# Fitting a helical minibinder to a bacterial VOC domain protein

The target is a bacterial VOC domain-containing protein, possibly one domain of a longer chain, and the binder is a 78-residue minibinder. Every structure and binding outcome here is computed, and none has been measured.

Target sequence: MRIDSLDHLVLTVADVAATCTFYQRVLDMEVVTFGAGRKALAFGAQKINLHQAGREFEPKAQRPTPGSADLCFLTSVPLAQVQAHLAAAGVTITEGPVQRTGAQGPILSVYFRDPDLNLIEVSNRL

Starting design: QSPQSRSSRARQEQTARMTPKEARDMVRLQTRLAARQARRNGGSVKESVRADIEATRLIYARQPAAMRLLRRKRRALQ

Predicted starting complex, target first:
Amino acid sequence: MRIDSLDHLVLTVADVAATCTFYQRVLDMEVVTFGAGRKALAFGAQKINLHQAGREFEPKAQRPTPGSADLCFLTSVPLAQVQAHLAAAGVTITEGPVQRTGAQGPILSVYFRDPDLNLIEVSNRL
Amino acid sequence: QSPQSRSSRARQEQTARMTPKEARDMVRLQTRLAARQARRNGGSVKESVRADIEATRLIYARQPAAMRLLRRKRRALQ
Repeated sequence: MRIDSLDHLVLTVADVAATCTFYQRVLDMEVVTFGAGRKALAFGAQKINLHQAGREFEPKAQRPTPGSADLCFLTSVPLAQVQAHLAAAGVTITEGPVQRTGAQGPILSVYFRDPDLNLIEVSNRL
Repeated sequence: QSPQSRSSRARQEQTARMTPKEARDMVRLQTRLAARQARRNGGSVKESVRADIEATRLIYARQPAAMRLLRRKRRALQ
């Protein structure tokens, strides 16, 4: 048995449109519409599918909960420019820059919150 | 004031609370990362480092040690 990669994950959110606007504007993710009007956020070789809280698509998580996620995104955009962009977008950095342990080695990270108060980490590889 | 102005001021207040050593060390680290990423992407190192300095000046505007170091780095690019 071998898992090669994470293809996608699902976020359950209070307001799908607000989430799409935030991730597109703040993180430059692409909003994709598929199926019967479902929304996803595409970036790199992955996506995040979105479920509207209280109207989740089946099959779903046992306890789909807005704000329960803690996500780390890697970027090649230099972290000083990431910080300047977040400030210009009106996003408060809640912690960092700080060194953390990434899956493939040390990373330098900043943290902020999305509309559902999910914890978002954006990092450069060290 | 705008949300952008409040967020920028809040970030500057956060960096102003750093010690001089912490601020200088972080500025140096971020500048080296910008240069390394430009080399990996086949971009201009000089342009990337200049952009990093300008972004860092906005974030560290209230940290005197960082601002002195950034002025030296900007001058060295001329």

The design meets the target with three helices. Helix 1 runs past target Ala88 and the loop from Gly90 to Gly96. Helix 2 reaches from target Pro97 and Leu108 across to Ser76, Pro78 and the terminal Leu126. Helix 3 rests on the target helix that carries Ala80, Gln81 and Gln83.

Each variant is built on, and compared with, the best design so far, called the template.

## The target helix and the loop that follows it

Problem: What does adding a hydroxyl to helix 3 through Ala51Ser do?

Solution: The variant underperforms in silico. Binder Ala51 only grazes target Gln81, and the serine version cannot be placed reliably, so the contacts offer no explanation.

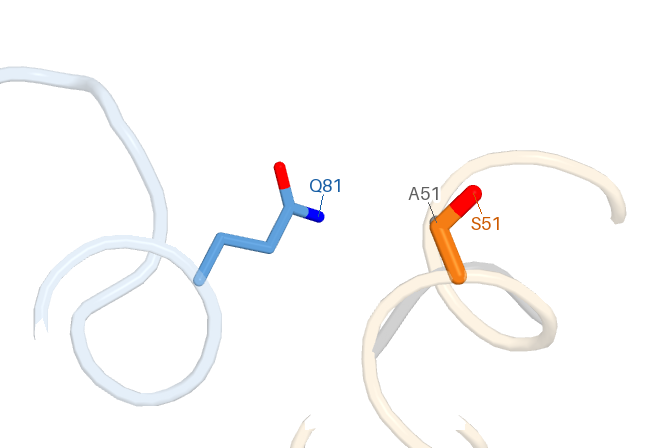
Ala51Ser beside target Gln81, with the old side chain in gray, the new one in orange and the target in blue. In every panel, a dashed line is a polar contact in that particular model; some don't hold up in repeat predictions, and the text doesn't count them.

Problem: How does Gln14Met, in helix 1, fare?

Solution: It is expected to be a weaker binder. Binder Gln14 hydrogen-bonds to the backbone of target Ile93. Methionine has similar reach but no amide, so losing that bond is a plausible cause, though there is no dependable model of the variant to confirm it.

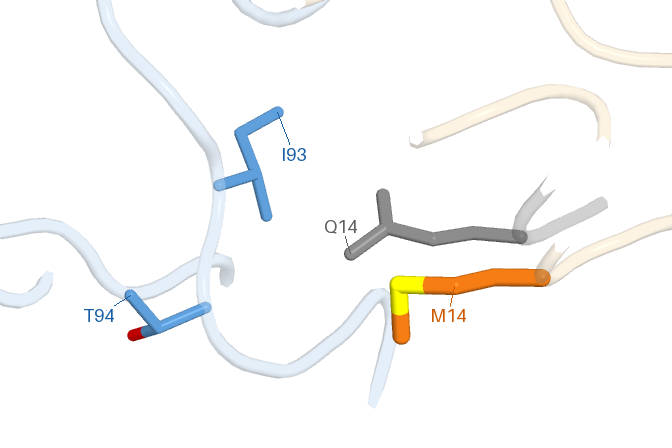
Gln14Met with target Ile93 and Thr94.

## Along binder helix 2

Problem: What happens when Gln37Leu trades an amide for a branched hydrocarbon?

Solution: The variant outperforms the template by a wide margin in silico and takes its place. Binder Gln37 lies against target Ser76, whereas leucine also reaches Pro78 and Asn124. Binder Leu33 gains contact with Asn124 too, although some other helix 2 contacts lapse. Leucine probably suits this spot because it covers the nonpolar proline ring without burying a polar group of its own.

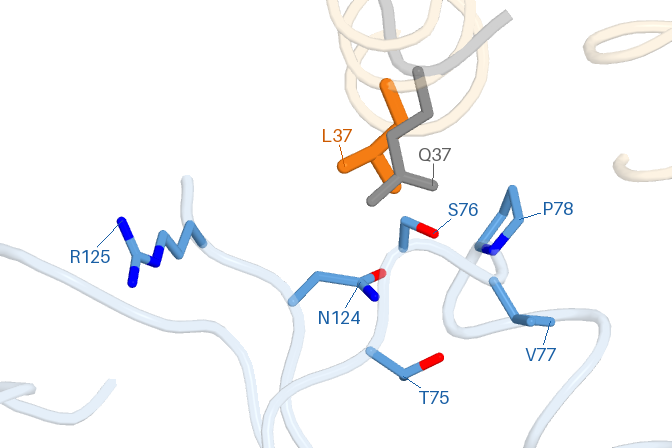
Gln37Leu among target Ser76, Pro78 and Asn124.

Problem: And if Leu37Phe puts an aromatic ring there?

Solution: A much weaker binder is expected. Phenylalanine keeps target Ser76 and Pro78 but exchanges Asn124 for Val77. Farther off, binder Arg11 loses its hydrogen bond to target Gln83. The broad, rigid ring may shift the whole binder, which suggests that shape matters here as well as hydrophobicity.

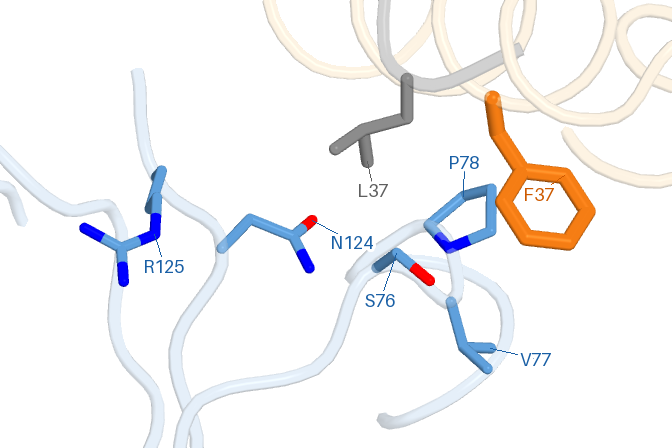
Leu37Phe with target Ser76, Val77, Pro78 and Asn124.

Problem: What comes of replacing another helix 2 amide with a hydrocarbon, in Gln30Ile?

Solution: This variant underperforms badly in silico. Binder Gln30 hydrogen-bonds to target Gln83, which an isoleucine side chain cannot do. No trustworthy bound structure emerges, but a reasonable inference is that the target amide needs a polar partner here.

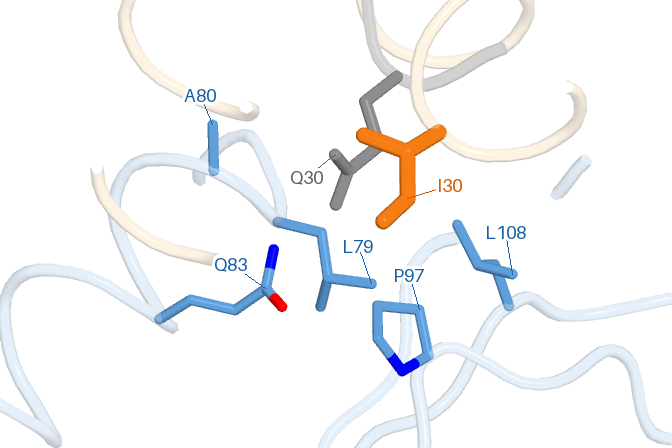
Gln30Ile near target Ala80, Gln83 and Leu108.

## Binder helix 1 and the Gly90 loop

Problem: How does the design respond to a pair of tyrosines, Gln4Tyr + Arg11Tyr?

Solution: It is expected to bind far more weakly. Binder Tyr4 retains target Ala88 but lets go of Ala89. Tyr11 gives up arginine's hydrogen bonds to target Gln83 and the Gly96 backbone, instead spreading over Gln83, Leu86, Ala87, Thr92 and Ile93 and bonding to the Val91 and Ile93 backbones. A broader footprint need not improve a design. The contacts do not explain the drop, and neither edit can be blamed alone.

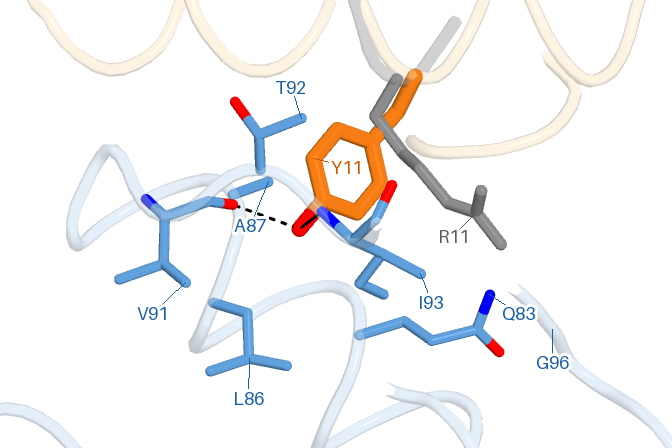
Arg11Tyr amid target Gln83, Ala87, Val91, Ile93 and Gly96.

Problem: What about Ser7Ala + Leu33Ile, which removes a hydroxyl in helix 1 and moves a branch in helix 2?

Solution: The variant is level with the template in silico and is not kept. Binder Ala7 stays against target Ala87 and Gly90, and simple contact with Val91 replaces serine's hydrogen bond to that residue's backbone. Ile33 meets target Leu108, Asn124 and Leu126 just as leucine does.

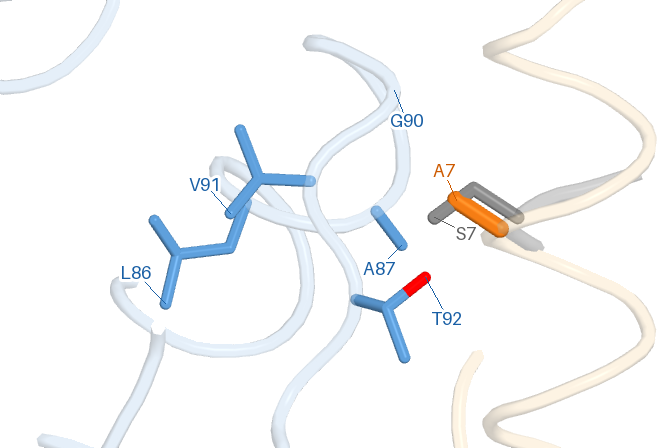
Ser7Ala beside target Ala87, Gly90 and Val91.

Problem: What if the same alanine comes with a different partner, as Ser7Ala + Arg11Gln?

Solution: This pair outperforms in silico, and both edits enter the template. Binder Ala7 again nestles against target Ala87, Gly90 and Val91. Arg11's hydrogen bonds to target Gln83 and the Gly96 backbone give way to one from Gln11 to the Gln83 backbone, while contact with Ile93 persists. Binder Gln14 switches its bond from the Ile93 backbone to that of Gly96. Smaller side chains may let helix 1 settle more comfortably, but the credit belongs to the pair.

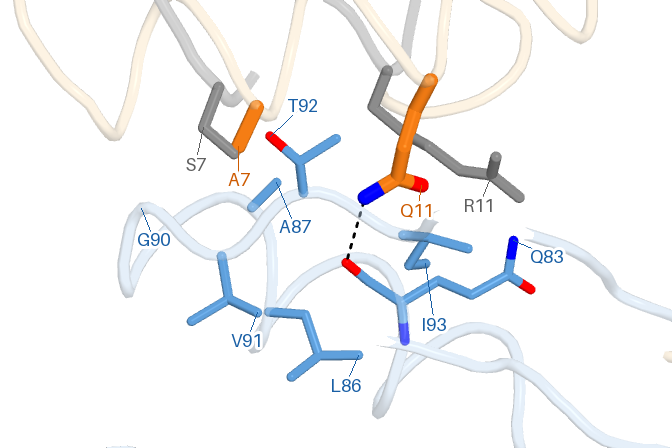
Ser7Ala + Arg11Gln with target Gln83, Ala87, Gly90, Val91 and Ile93.

Problem: What follows when Ser8Met + Gln11Arg restores the arginine with a methionine one turn away?

Solution: Predicted binding is about the same, and the template stays. Binder Met8 leans on target Ala87, which serine scarcely reaches, and Arg11 recovers its bonds to Gln83 and the Gly96 backbone. Methionine might offset a cost of arginine, or both edits might be nearly neutral.

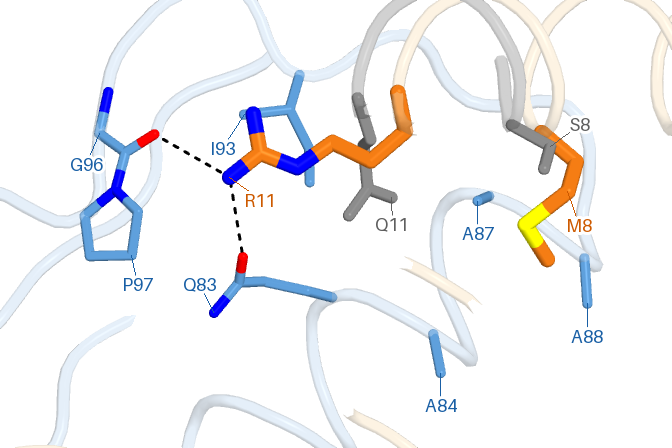
Ser8Met + Gln11Arg near target Gln83, Ala87, Ile93 and Gly96.

## Around target Pro78 and Gln81

Problem: What is the effect of removing a methyl group from helix 2 with Ala34Gly?

Solution: Little changes in silico, so alanine stays. Binder Ala34 rests on target Pro78, while glycine hardly meets it. New contacts from binder Gln30 and Leu33 to target Leu108, and from Leu37 to target Asn124, may compensate.

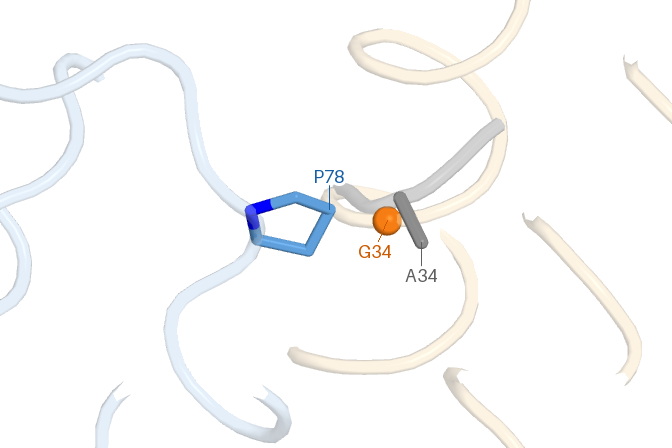
Ala34Gly next to target Pro78.

Problem: How does Asp52Thr, which removes a charge from helix 3, compare?

Solution: It is expected to be a stronger binder and becomes the template. Binder Asp52 only brushes target Ala80 and Gln81, whereas threonine hydrogen-bonds to Gln81. The backbone of binder Ser48 also bonds to Gln81, Gln30 bonds to the target Ala80 backbone, and Leu37 regains target Asn124, though Arg36 loses its bond to the target Arg125 backbone. A short, neutral hydrogen-bonding group seems to help the helices seat closely.

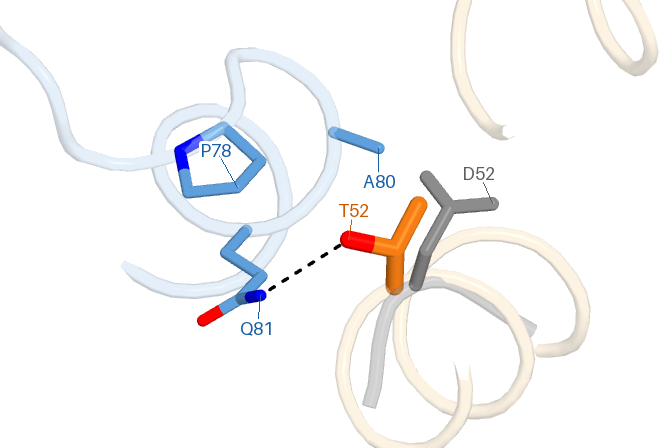
Asp52Thr with target Pro78, Ala80 and Gln81.

## From the Ser76 loop to Gln83

Problem: Where does Gln11Leu + Asn41Arg, editing helices 1 and 2, leave the design?

Solution: It roughly ties the template in silico and is set aside. Binder Leu11 loses glutamine's bond to the target Gln83 backbone and only skims Gln83, Ala87 and Ile93. Arg41 bonds to the backbone of target Ser76, which asparagine hardly reaches. A loss and a gain may cancel, or neither may matter much.

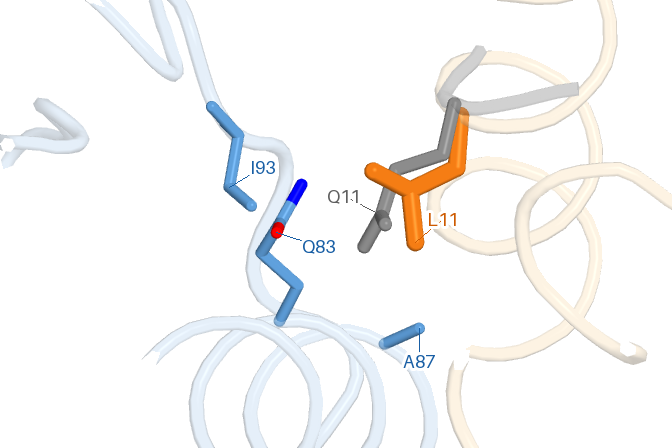
Gln11Leu near target Gln83, Ala87 and Ile93.

Problem: What does a long, charged side chain do in Leu37Arg?

Solution: The variant underperforms severely in silico. Arginine retains target Ser76 and Asn124 and adds a hydrogen bond to the Arg125 backbone, but it leaves Pro78. Binder Ser48 also loses its bond to target Gln81. The new bond apparently cannot repay the lost proline contact and the cost of drawing a charge out of water.

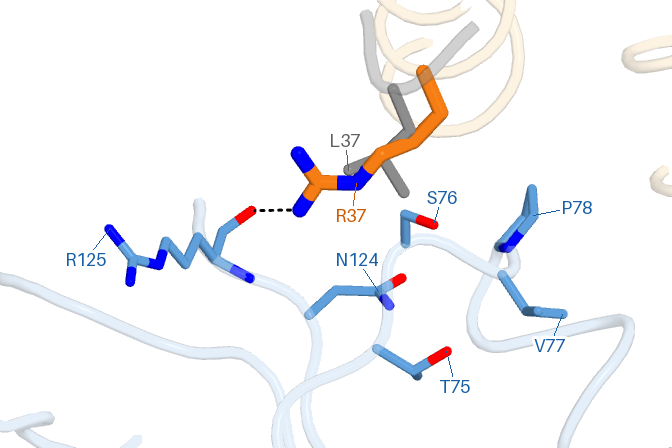
Leu37Arg among target Ser76, Pro78, Asn124 and Arg125.

Problem: What happens when Ala34Phe adds a ring to helix 2?

Solution: Binding is expected to be far weaker. Binder Ala34 already touches target Pro78, and the phenylalanine variant has no reliable docked arrangement. Since glycine is tolerated at this position, lack of room is the likely reason.

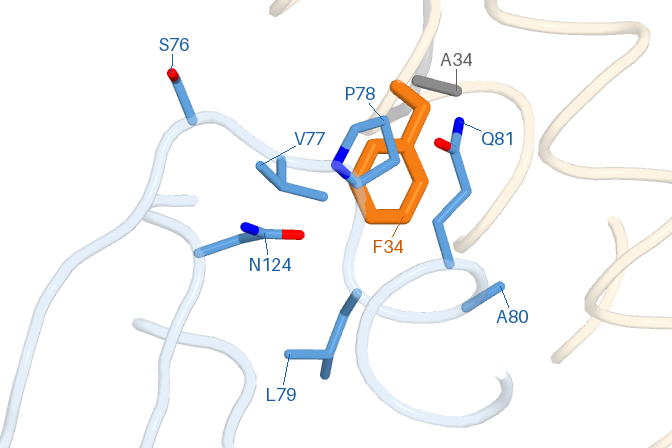
Ala34Phe laid onto the template's pose, near target Val77, Pro78 and Leu79.

Problem: How does helix 2 take Leu29Arg + Leu37Ala?

Solution: The pair underperforms by a large margin in silico. In the template, binder Leu29 covers target Leu108, and Leu37 spans target Ser76, Pro78 and Asn124. The variant's placement is uncertain. Losing nonpolar packing at either site could be responsible, and the two effects cannot be separated.

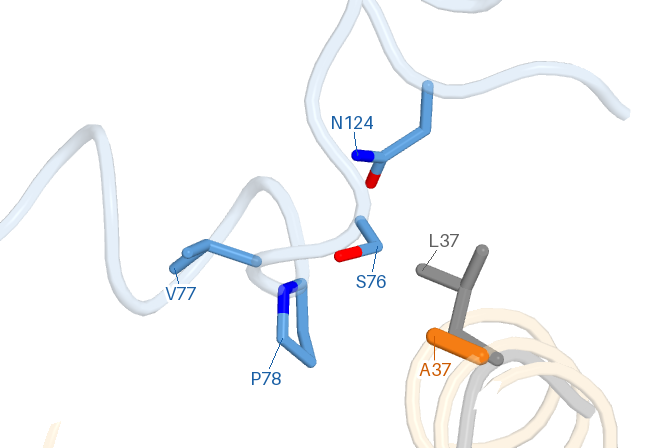
Leu37Ala laid onto the template's pose, with target Ser76, Pro78 and Asn124.

## Binder helices 1 and 3 against the target helix

Problem: What does Gln11Ile do with no accompanying edit?

Solution: It is expected to bind about as well as the template, which keeps glutamine. Isoleucine still touches target Gln83 but gives up the backbone hydrogen bond and the contact with Ile93. This suggests that the bond made by binder Gln11 is dispensable.

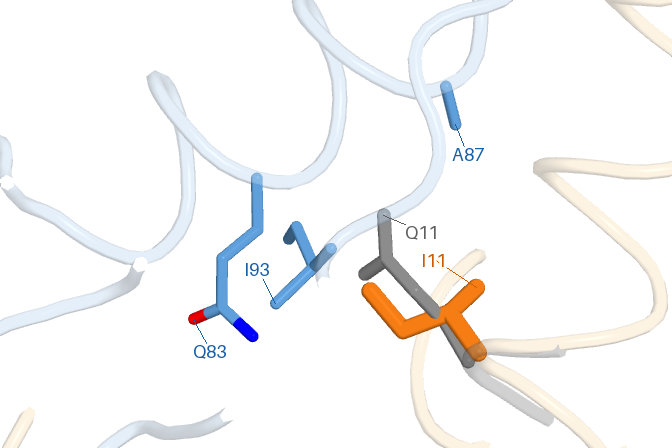
Gln11Ile beside target Gln83, Ala87 and Ile93.

Problem: How does a longer neutral, polar side chain fare in Thr52Gln?

Solution: In silico, it underperforms sharply. Threonine's hydrogen bond to target Gln81 disappears, and glutamine makes only glancing contact with Pro78, Ala80 and Gln81. Binder Ser48 loses its own bond to Gln81, and Leu37 parts from target Asn124. Taken with aspartate, this suggests that polarity alone is insufficient and that the site favors a hydroxyl held close to the backbone.

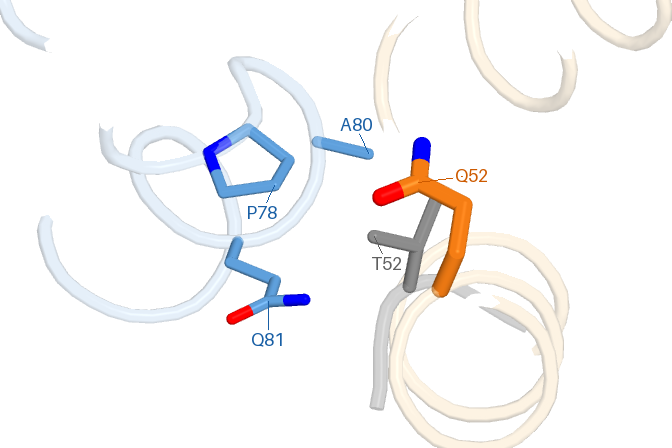
Thr52Gln with target Pro78, Ala80 and Gln81.

Problem: What results when Ala7His places an imidazole ring on helix 1?

Solution: A weaker binder is expected. Histidine keeps alanine's contacts with target Ala87 and Gly90, adds Val91 and hydrogen-bonds to the Gly90 backbone. However, binder Pro3 loses target Gly90, and binder Gln4 loses both Ala88 and Gly90. The larger side chain may prop the start of the helix away from the target.

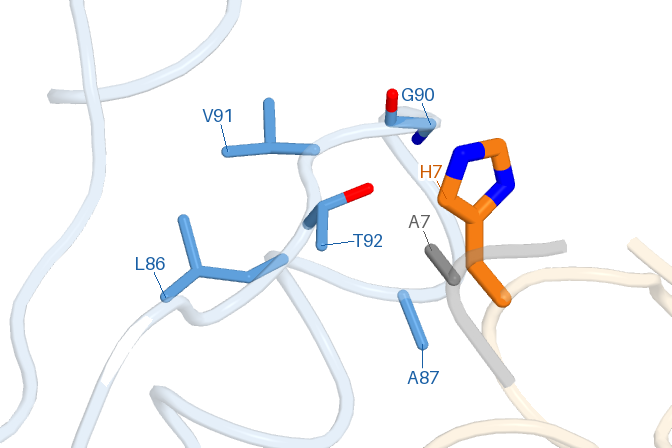
Ala7His near target Ala87, Gly90 and Val91.

## The whole interface

The best design carries Ser7Ala + Arg11Gln + Gln37Leu + Asp52Thr. It far outperforms the starting design in silico, and its interface is predicted with confidence.

Final sequence: QSPQSRASRAQQEQTARMTPKEARDMVRLQTRLAARLARRNGGSVKESVRATIEATRLIYARQPAAMRLLRRKRRALQ

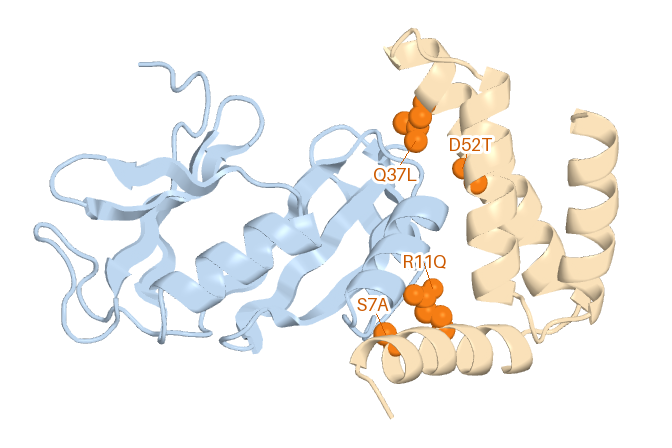
The final complex, with the target in pale blue, the binder in pale orange and the side chains that differ from the start as orange spheres.

The predictions most clearly favor a medium-sized aliphatic side chain at binder position 37, where leucine spans target Ser76, Pro78 and Asn124. Glutamine, phenylalanine and arginine all fare much worse. Nearby, they favor a very small residue at position 34, alanine or glycine. The best design also retains Leu29 against target Leu108 and Leu33 against Asn124 and Leu126, though neither position is tested alone.

Along the target helix, the predictions favor well-placed polar partners: binder Gln30 for target Gln83, and Thr52 for target Gln81, with alanine preferred to serine at position 51. On helix 1, they favor a small residue at position 7 and glutamine at position 14 to bond with the target loop's backbone. Position 11 is more permissive, accepting isoleucine about as readily as glutamine.

They argue against bulky rings at positions 7, 34 and 37, against paired tyrosines at 4 and 11, against a long amide at 52, and against nonpolar replacements for the amides at 14 and 30.